Side-chain changes in a nanobody against a Dehalococcoidia thioesterase

The target is a thioesterase from a Dehalococcoidia bacterium: MTARTEPTAGGNQETARRSDYSLVVRIATRWNDYDMLGHVNNVEYYRYFEIIVLTSLARAGLNWRQDSIIPFTVENHCCFRRPLMPVDTMDGCFRIARIGRSSATYELGLFMPNDETPSTYGYFIHVFVDRHTERPAEIPDAIRTSFDAHRTRRDRRDPESIGASALFPAAVHAP

The starting nanobody, numbered sequentially along its chain, is: EVQLVESGGGVVQPGGSLRLSCVASRITSGIGTMAWYRQTPGNQRDWLATIFLLGSAFYADSVKGRFTVSRDNAKNTVYLQMNSLRPEDTALYYCRDQNHSYWGQGTLVTVSS

This is the structural model for those sequences.
């Protein structure tokens, strides 16, 4: 359904511009990334998105090897507006759309060189967990502080009041 | 390099059930966080469900209550039990290793009215 394709209140990623994002990651492409028509294969977009997210988390201070509370990917989504044409590099853009108690939603965009609108956009939903139990845990203060610096200006409402239960009800009731 | 193979797709009537399997091979250790997605022609892949190594599961609203994800870690296998199937569930179903962005080839589910 469409409720999972709109990760931010009031946000529309299709109209977002490069300057609406708080972090830019240069992504190198490979000729193996392209299909017979010279377009990037659909599965490679998720890989590009993961590069953006991991780079941004490292910038936020996540030490995946040492930290006891680490993010797990629950959901991600990729919307293809225009084909990515063959280029050596493109820009992966990142912003925080929502921060809950244990969860965070990142909005991502892939931009061809010199484009101001994304060719591809999407989102990731992470749940921070205790690495040993995999139970949801509060986002560490240092990471939350870094995430707050990357939030969109239009997200004035507290994400905890809107969406925390949507991430956990299935785990409580699932077999 | 990990290889994911989905199976269990087929043709069913509305209201019917199918159980999909995803077997991981060419691994040196167990599989971690796994997910199911689906794709219809001309559309992007839609997330359906995610299951963590220790069994915690999350579902998209469109399938909550009808689909159940589960796993057998000894067999490196993840399952998707699909009940009360509807024509709009017709799609190519993929499993994915969420930590490494590996995808299977997909298994086709057709719900014909």
């Amino acid at each position: 359904m469409t409720a999972r394709t709109e990760p931010t209140a009031g946000g529309n990623q299709e109209t977002a511009r490069r300057s609406d994002y708080s972090l830019v990651v240069r992504i190198a492409t490979r000729w193996n990334d392209y299909d017979m028509l010279g377009h990037v294969n659909n599965v490679e977009y998720y890989r590009y998105f993961e590069i953006i997210v991991l780079t941004s988390l490292a910038r936020a201070g996540l030490n995946w090897r040492q930290d006891s509370i680490i993010p797990f990917t629950v959901e991600n989504h990729c919307c293809f507006r225009r084909p990515l044409m063959p280029v050596d590099t493109m820009d992966g853009c990142f912003r925080i759309a929502r921060i809950g108690r244990s969860s965070a939603t990142y909005e991502l965009g892939l931009f061809m060189p010199n484009d101001e609108t994304p060719s591809t956009y999407g989102y990731f939903i992470h749940v921070f967990v205790d690495r040993h139990t995999e139970r949801p845990a509060e986002i560490p203060d240092a990471i939350r502080t870094s995430f707050d610096a990357h939030r969109t200006r239009r997200d004035r409402r507290d994400p905890e009041s809107i969406g925390a239960s949507a991430l956990f009800p299935a785990a409580v009731h699932a077999p | 390099e990990v290889q994911l193979v989905e199976s269990g797709g087929g043709v069913v009537q509305p209201g019917g059930s199918l159980r999909l399997s995803c077997v991981a091979s060419r691994i040196t250790s167990g599989i971690g966080t796994m997910a199911w997605y689906r794709q219809t022609p001309g559309n992007q892949r839609d997330w359906l469900a995610t299951i963590f190594l220790l069994g915690s599961a999350f579902y998209a609203d469109s399938v909550k209550g009808r689909f159940t994800v589960s796993r057998d870690n000894a067999k490196n296998t993840v399952y998707l039990q699909m009940n009360s199937l509807r024509p709009e569930d017709t799609a190519l179903y993929y499993c994915r290793d969420q930590n490494h962005s590996y995808w299977g080839q997909g298994t086709l589910v057709t719900v014909s009215s």

All structures and effects described here are computed predictions of the binding interface, not measurements.

In round 1, the predicted effect of S56T/R96F on binding is positive. In CDR2, Thr56 hydrogen-bonds to the backbone of target Glu134, which Ser56 only grazed. In CDR3, Phe96 gives up the arginine's packing on target Tyr46 and its hydrogen bond to Asn76. The pose shifts, so that binder Gln98 bonds to Asn76 and binder Phe58 reaches target Val127. The gain cannot be assigned to either change alone, and both enter the template, the best design so far.

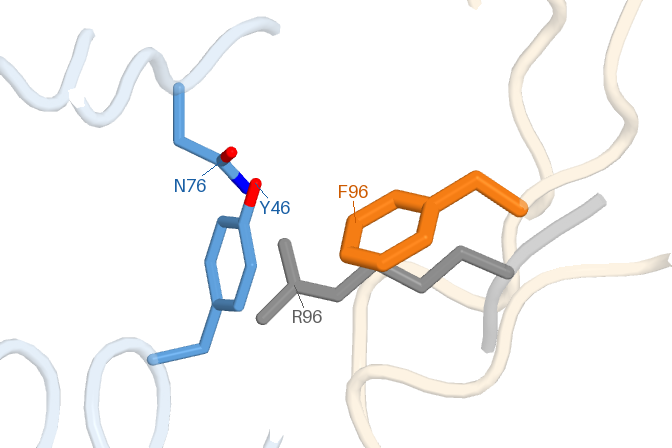
R96F beside target Tyr46 and Asn76, with the old side chain gray, the new one orange and target residues blue. Each close-up shows one of several predicted models, with close polar atoms joined by dashes; the discussion ignores those that don't recur across predictions.

Of the template and the L53F/L54I variant in round 2, the template is predicted to be by far the better binder. These CDR2 leucines both bond through their backbones to target Glu134, and Leu54 packs against Thr133 and Glu134. The variant has no reliable pose. A bulky ring or a branch close to the backbone may disturb this fit.

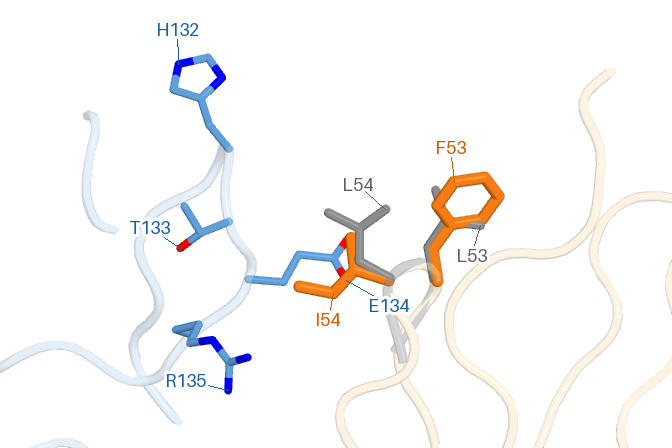
L53F/L54I overlaid on the template's pose, near target Thr133 and Glu134.

Round 3, G55R/S101L: predicted binding deteriorates sharply, and the variant finds no dependable placement. Gly55 in CDR2 only brushes target Glu134, while Ser101 in CDR3 rests on target Tyr46. Both replacements add bulk, and losing glycine may strain CDR2, but the contacts do not identify a cause.

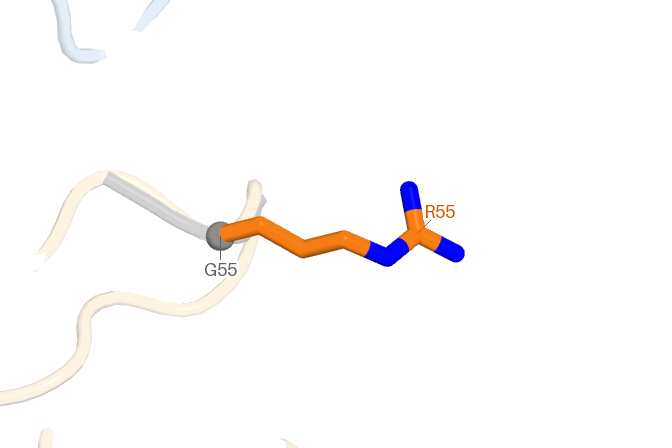
G55R overlaid on the template's pose, with no target residue close enough to draw.

Consider T56N/N99L in round 4, which greatly worsens predicted binding and leaves the pose uncertain. It replaces Thr56, which bonds to the backbone of target Glu134, and CDR3's Asn99, which lies marginally against target Glu50. Asparagine may not reproduce the threonine's geometry, and leucine is a poor partner for a carboxylate.

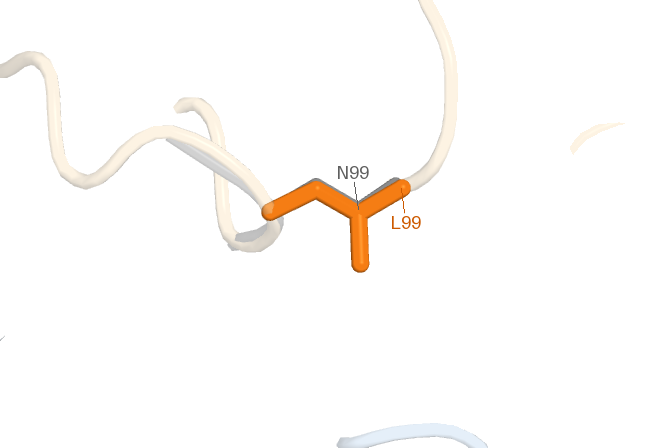
N99L overlaid on the template's pose, with no target residue close enough to draw.

The effect of T33N/Q98N in round 5 is predicted to be positive. In CDR1, Asn33 packs against target Phe72, which Thr33 scarcely reached. In CDR3, Gln98 bonded to target Asn76 and the Val74 backbone; the shorter Asn98 instead lies against Thr73 and bonds to its backbone. Binder Trp103 also regains a contact with target Val43. Short amides appear to suit this stretch of target strand, and both changes are carried forward.

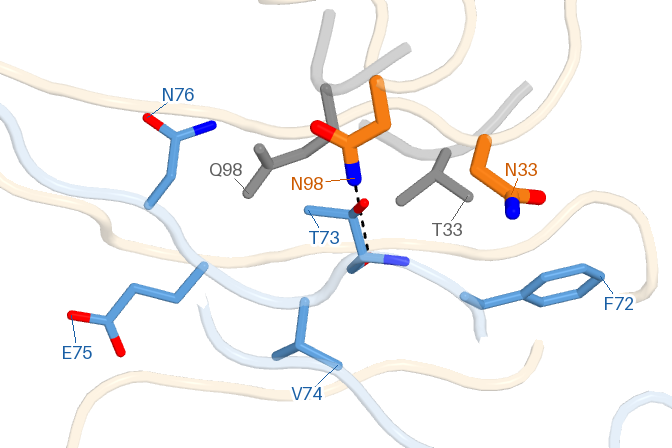
T33N/Q98N along target Phe72 to Asn76.

Between the template and F52M/L53W in round 6, the prediction strongly favors the template. In CDR2, Met52 keeps the phenylalanine's contacts with target Phe72 and Glu134 and adds Val129, while Trp53 retains the backbone bond to Glu134. The pose shifts, however, and CDR3 loses both the Phe96 packing on target Tyr46 and the Asn98 bond to target Thr73. The cost may therefore arise away from the changed residues.

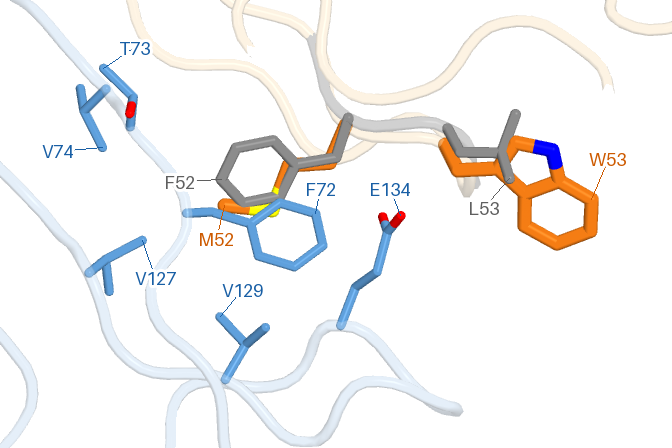
F52M/L53W near target Phe72, Val74, Val129 and Glu134.

Round 7, T50I/T56R: predicted binding falls far below the template's, with no credible pose. Thr50 in CDR2 packs against target Val74 and bonds to its backbone, and isoleucine has a similar branched shape but no hydroxyl. Thr56 is only lightly against target Glu134 in this template. Arginine could in principle pair with that acid, but its length may be hard to accommodate.

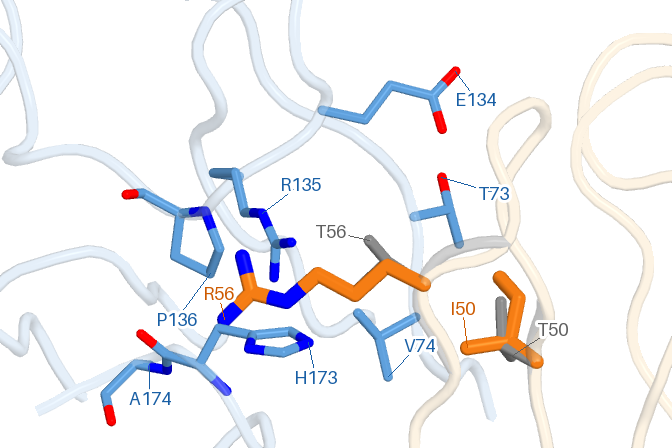
T50I/T56R overlaid on the template's pose, near target Val74, Glu134 and Pro136.

Round 8 considers N33Y/N98D, which is expected to weaken binding greatly and yields no settled pose. Tyrosine puts a large ring where Asn33 meets target Phe72. Aspartate adds charge at position 98 and lacks the amide donor that probably bonds to the backbone of target Thr73. Either could be responsible.

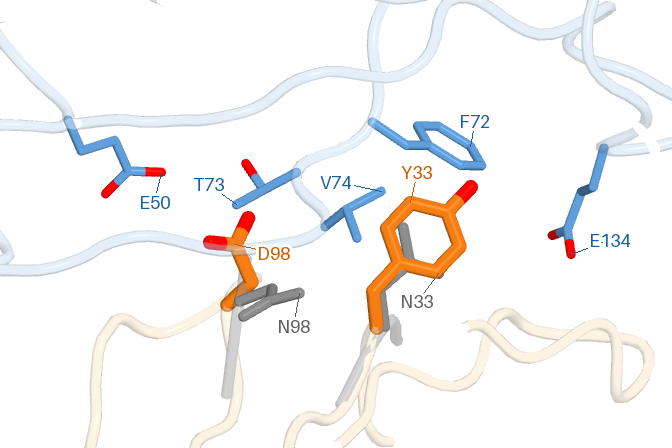
N33Y/N98D overlaid on the template's pose, near target Glu50, Phe72 and Thr73.

In round 9, the computed effect of F52S/L53H is strongly negative. Ser52 bonds to target Glu134 but loses the ring's packing on Phe72, and His53 lacks the backbone bond that Leu53 made to Glu134. In the shifted pose, binder Leu54 also loses its backbone bond to Glu134 and its contact with Thr133. New polar contacts seem unable to make up for the lost packing and backbone bonds.

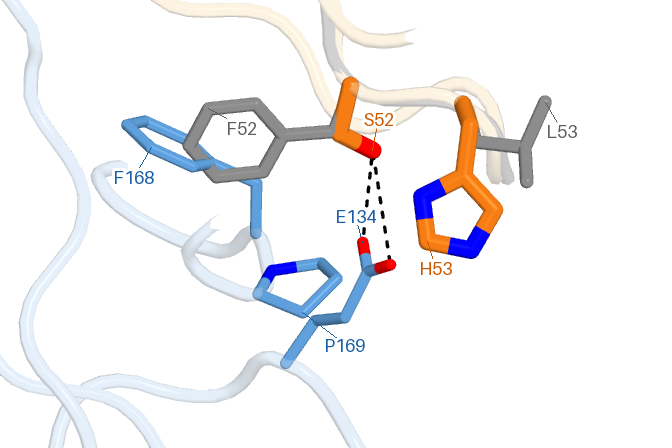
F52S/L53H near target Glu134, Phe168 and Pro169, with the old binder overlaid on the new pose.

Of the template and A57K/S101H in round 10, the better predicted binder is the template. Position 57 in CDR2 makes no consistent contact as either residue. Ser101 packed on target Arg47 and bonded to Glu50, whereas His101 lies against target His132 in a different pose. This relocation suggests that the original arrangement tolerates the pair poorly.

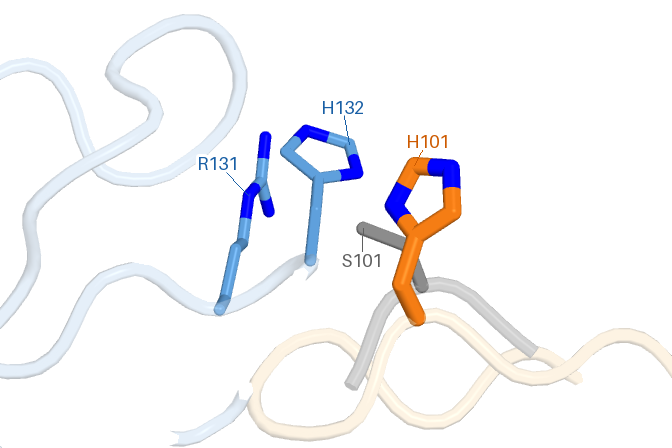
S101H near target Arg131 and His132, with the old binder overlaid on the new pose.

Round 11, L54D/S101N: modelled binding drops steeply, and no pose can be trusted. Aspartate replaces the leucine packed on target Thr133 and Glu134, where it plausibly repels the glutamate. Asn101 also enlarges the side chain next to target Arg47 and Glu50.

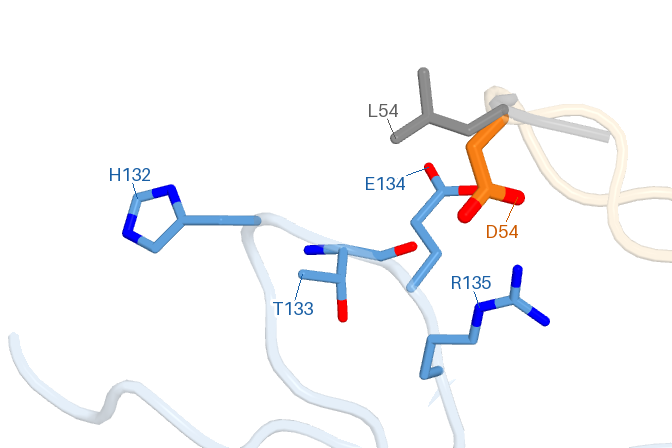
L54D overlaid on the template's pose, near target Thr133 and Glu134.

Take F58L/F96L in round 12, which markedly worsens predicted binding. In CDR2, Leu58 still meets target Val74 but no longer Val127. Leu96 makes no stable contact, whereas Phe96 packs on target Tyr46 in the template. The pose shifts, and the losses suggest that leucine lacks the reach and flat surface of these rings.

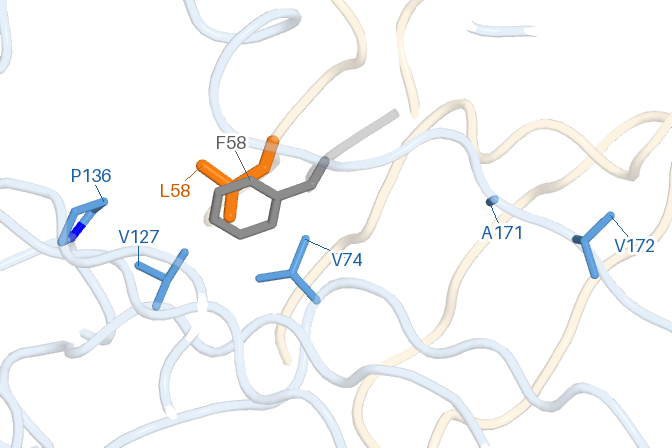
F58L near target Val74, Val127 and Pro136.

The predicted effect of F52Y/S101G in round 13 is strongly negative, and the variant's placement is unresolved. Tyrosine adds a hydroxyl to the ring packed against target Phe72 and Glu134, where it may be crowded or buried without a partner. Glycine removes the serine side chain beside target Arg47 and Glu50.

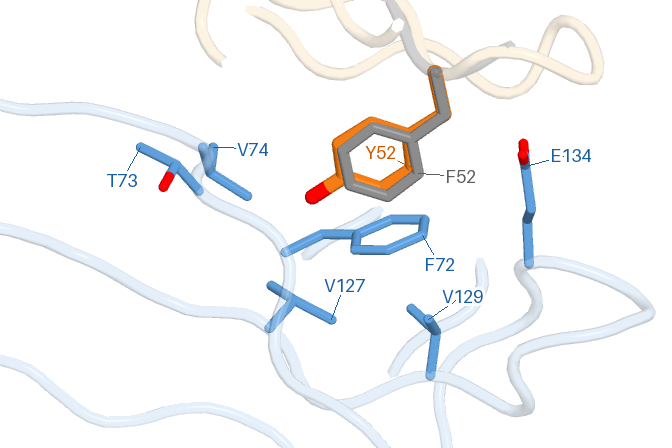
F52Y overlaid on the template's pose, near target Phe72, Val74, Val129 and Glu134.

Between the template and L53P/S101G in round 14, the variant is the better predicted binder. Pro53 packs against target Glu134 in place of the leucine's backbone bond. Gly101 gives up the contacts with target Arg47 and Glu50 and only skims Tyr46. As the pose shifts, binder Asn33 takes over from Asn98 in bonding to the Thr73 backbone, and framework Tyr37 and Gln44 bond to target Asn76 and His77. The smaller residue at 101 may let the binder settle along this strand. Both changes join the template. The tolerance of Gly101 here points to Tyr52 as the likelier problem in round 13.

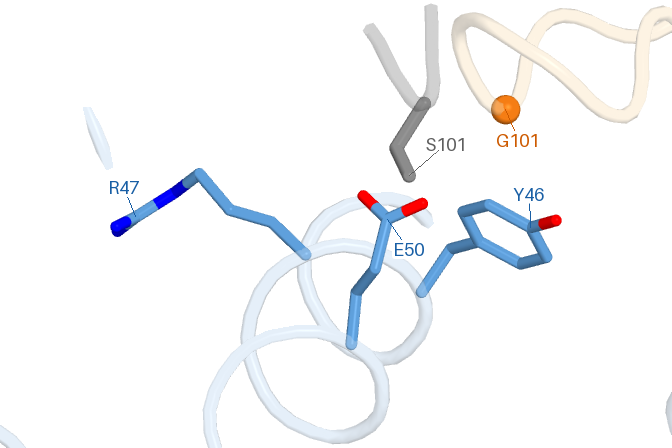
S101G near target Tyr46, Arg47 and Glu50.

Round 15, I51L/P53L: predicted binding holds about steady, and the template is retained. Position 51 in CDR2 has no lasting target contact before or after, and Leu53 restores the backbone bond to target Glu134. The pose shifts, trading the Asn33 and Gln44 bonds for bonds from binder Asn98 to target Thr73 and binder Arg45 to target His77. Proline thus appears dispensable, which hints that Gly101 drove the previous gain, although I51L clouds the comparison.

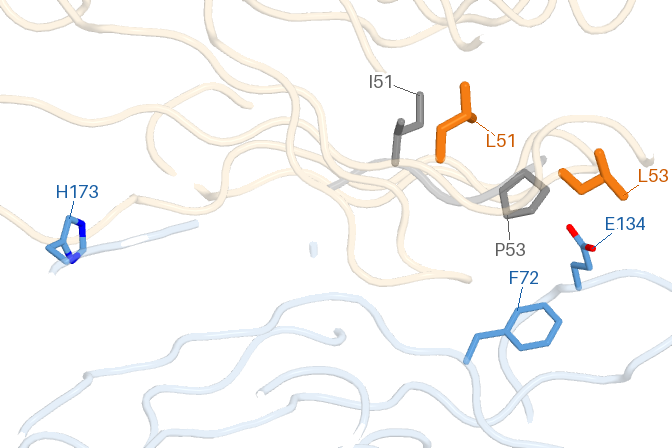
I51L/P53L near target Phe72, Glu134 and His173.

The best design overall is that of round 14, carrying T33N/L53P/S56T/R96F/Q98N/S101G. It has a confidently modelled interface and is predicted to bind far better than the starting nanobody: EVQLVESGGGVVQPGGSLRLSCVASRITSGIGNMAWYRQTPGNQRDWLATIFPLGTAFYADSVKGRFTVSRDNAKNTVYLQMNSLRPEDTALYYCFDNNHGYWGQGTLVTVSS

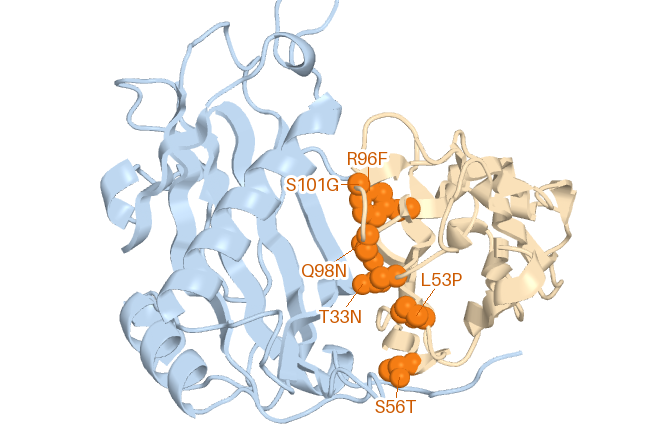
The final complex, with the target pale blue, the binder pale orange and side chains that differ from the start as orange spheres.

The predictions favor a binder that hydrogen-bonds along the target strand from Thr73 to His77, here through Asn33, Thr50 and framework Tyr37, Gln44 and Trp47, with Asn98 packed alongside. They favor phenylalanine at binder positions 52 and 58, covering target Phe72, Val74, Val127, Val129 and Pro136, and at 96, against Tyr46. The target loop around Glu134 is best met by proline or leucine at 53, leucine at 54, glycine at 55 and threonine at 56, while glycine suits 101 in the final setting.

Because every round changes two residues, the cautions are inferences. The predictions disfavor aromatic rings at binder positions 33 and 53, arginine at 55 or 56, aspartate at 54 or 98, anything larger than serine at 101, loss of the Thr50 hydroxyl, and replacement of the three interface phenylalanines, even by similar residues.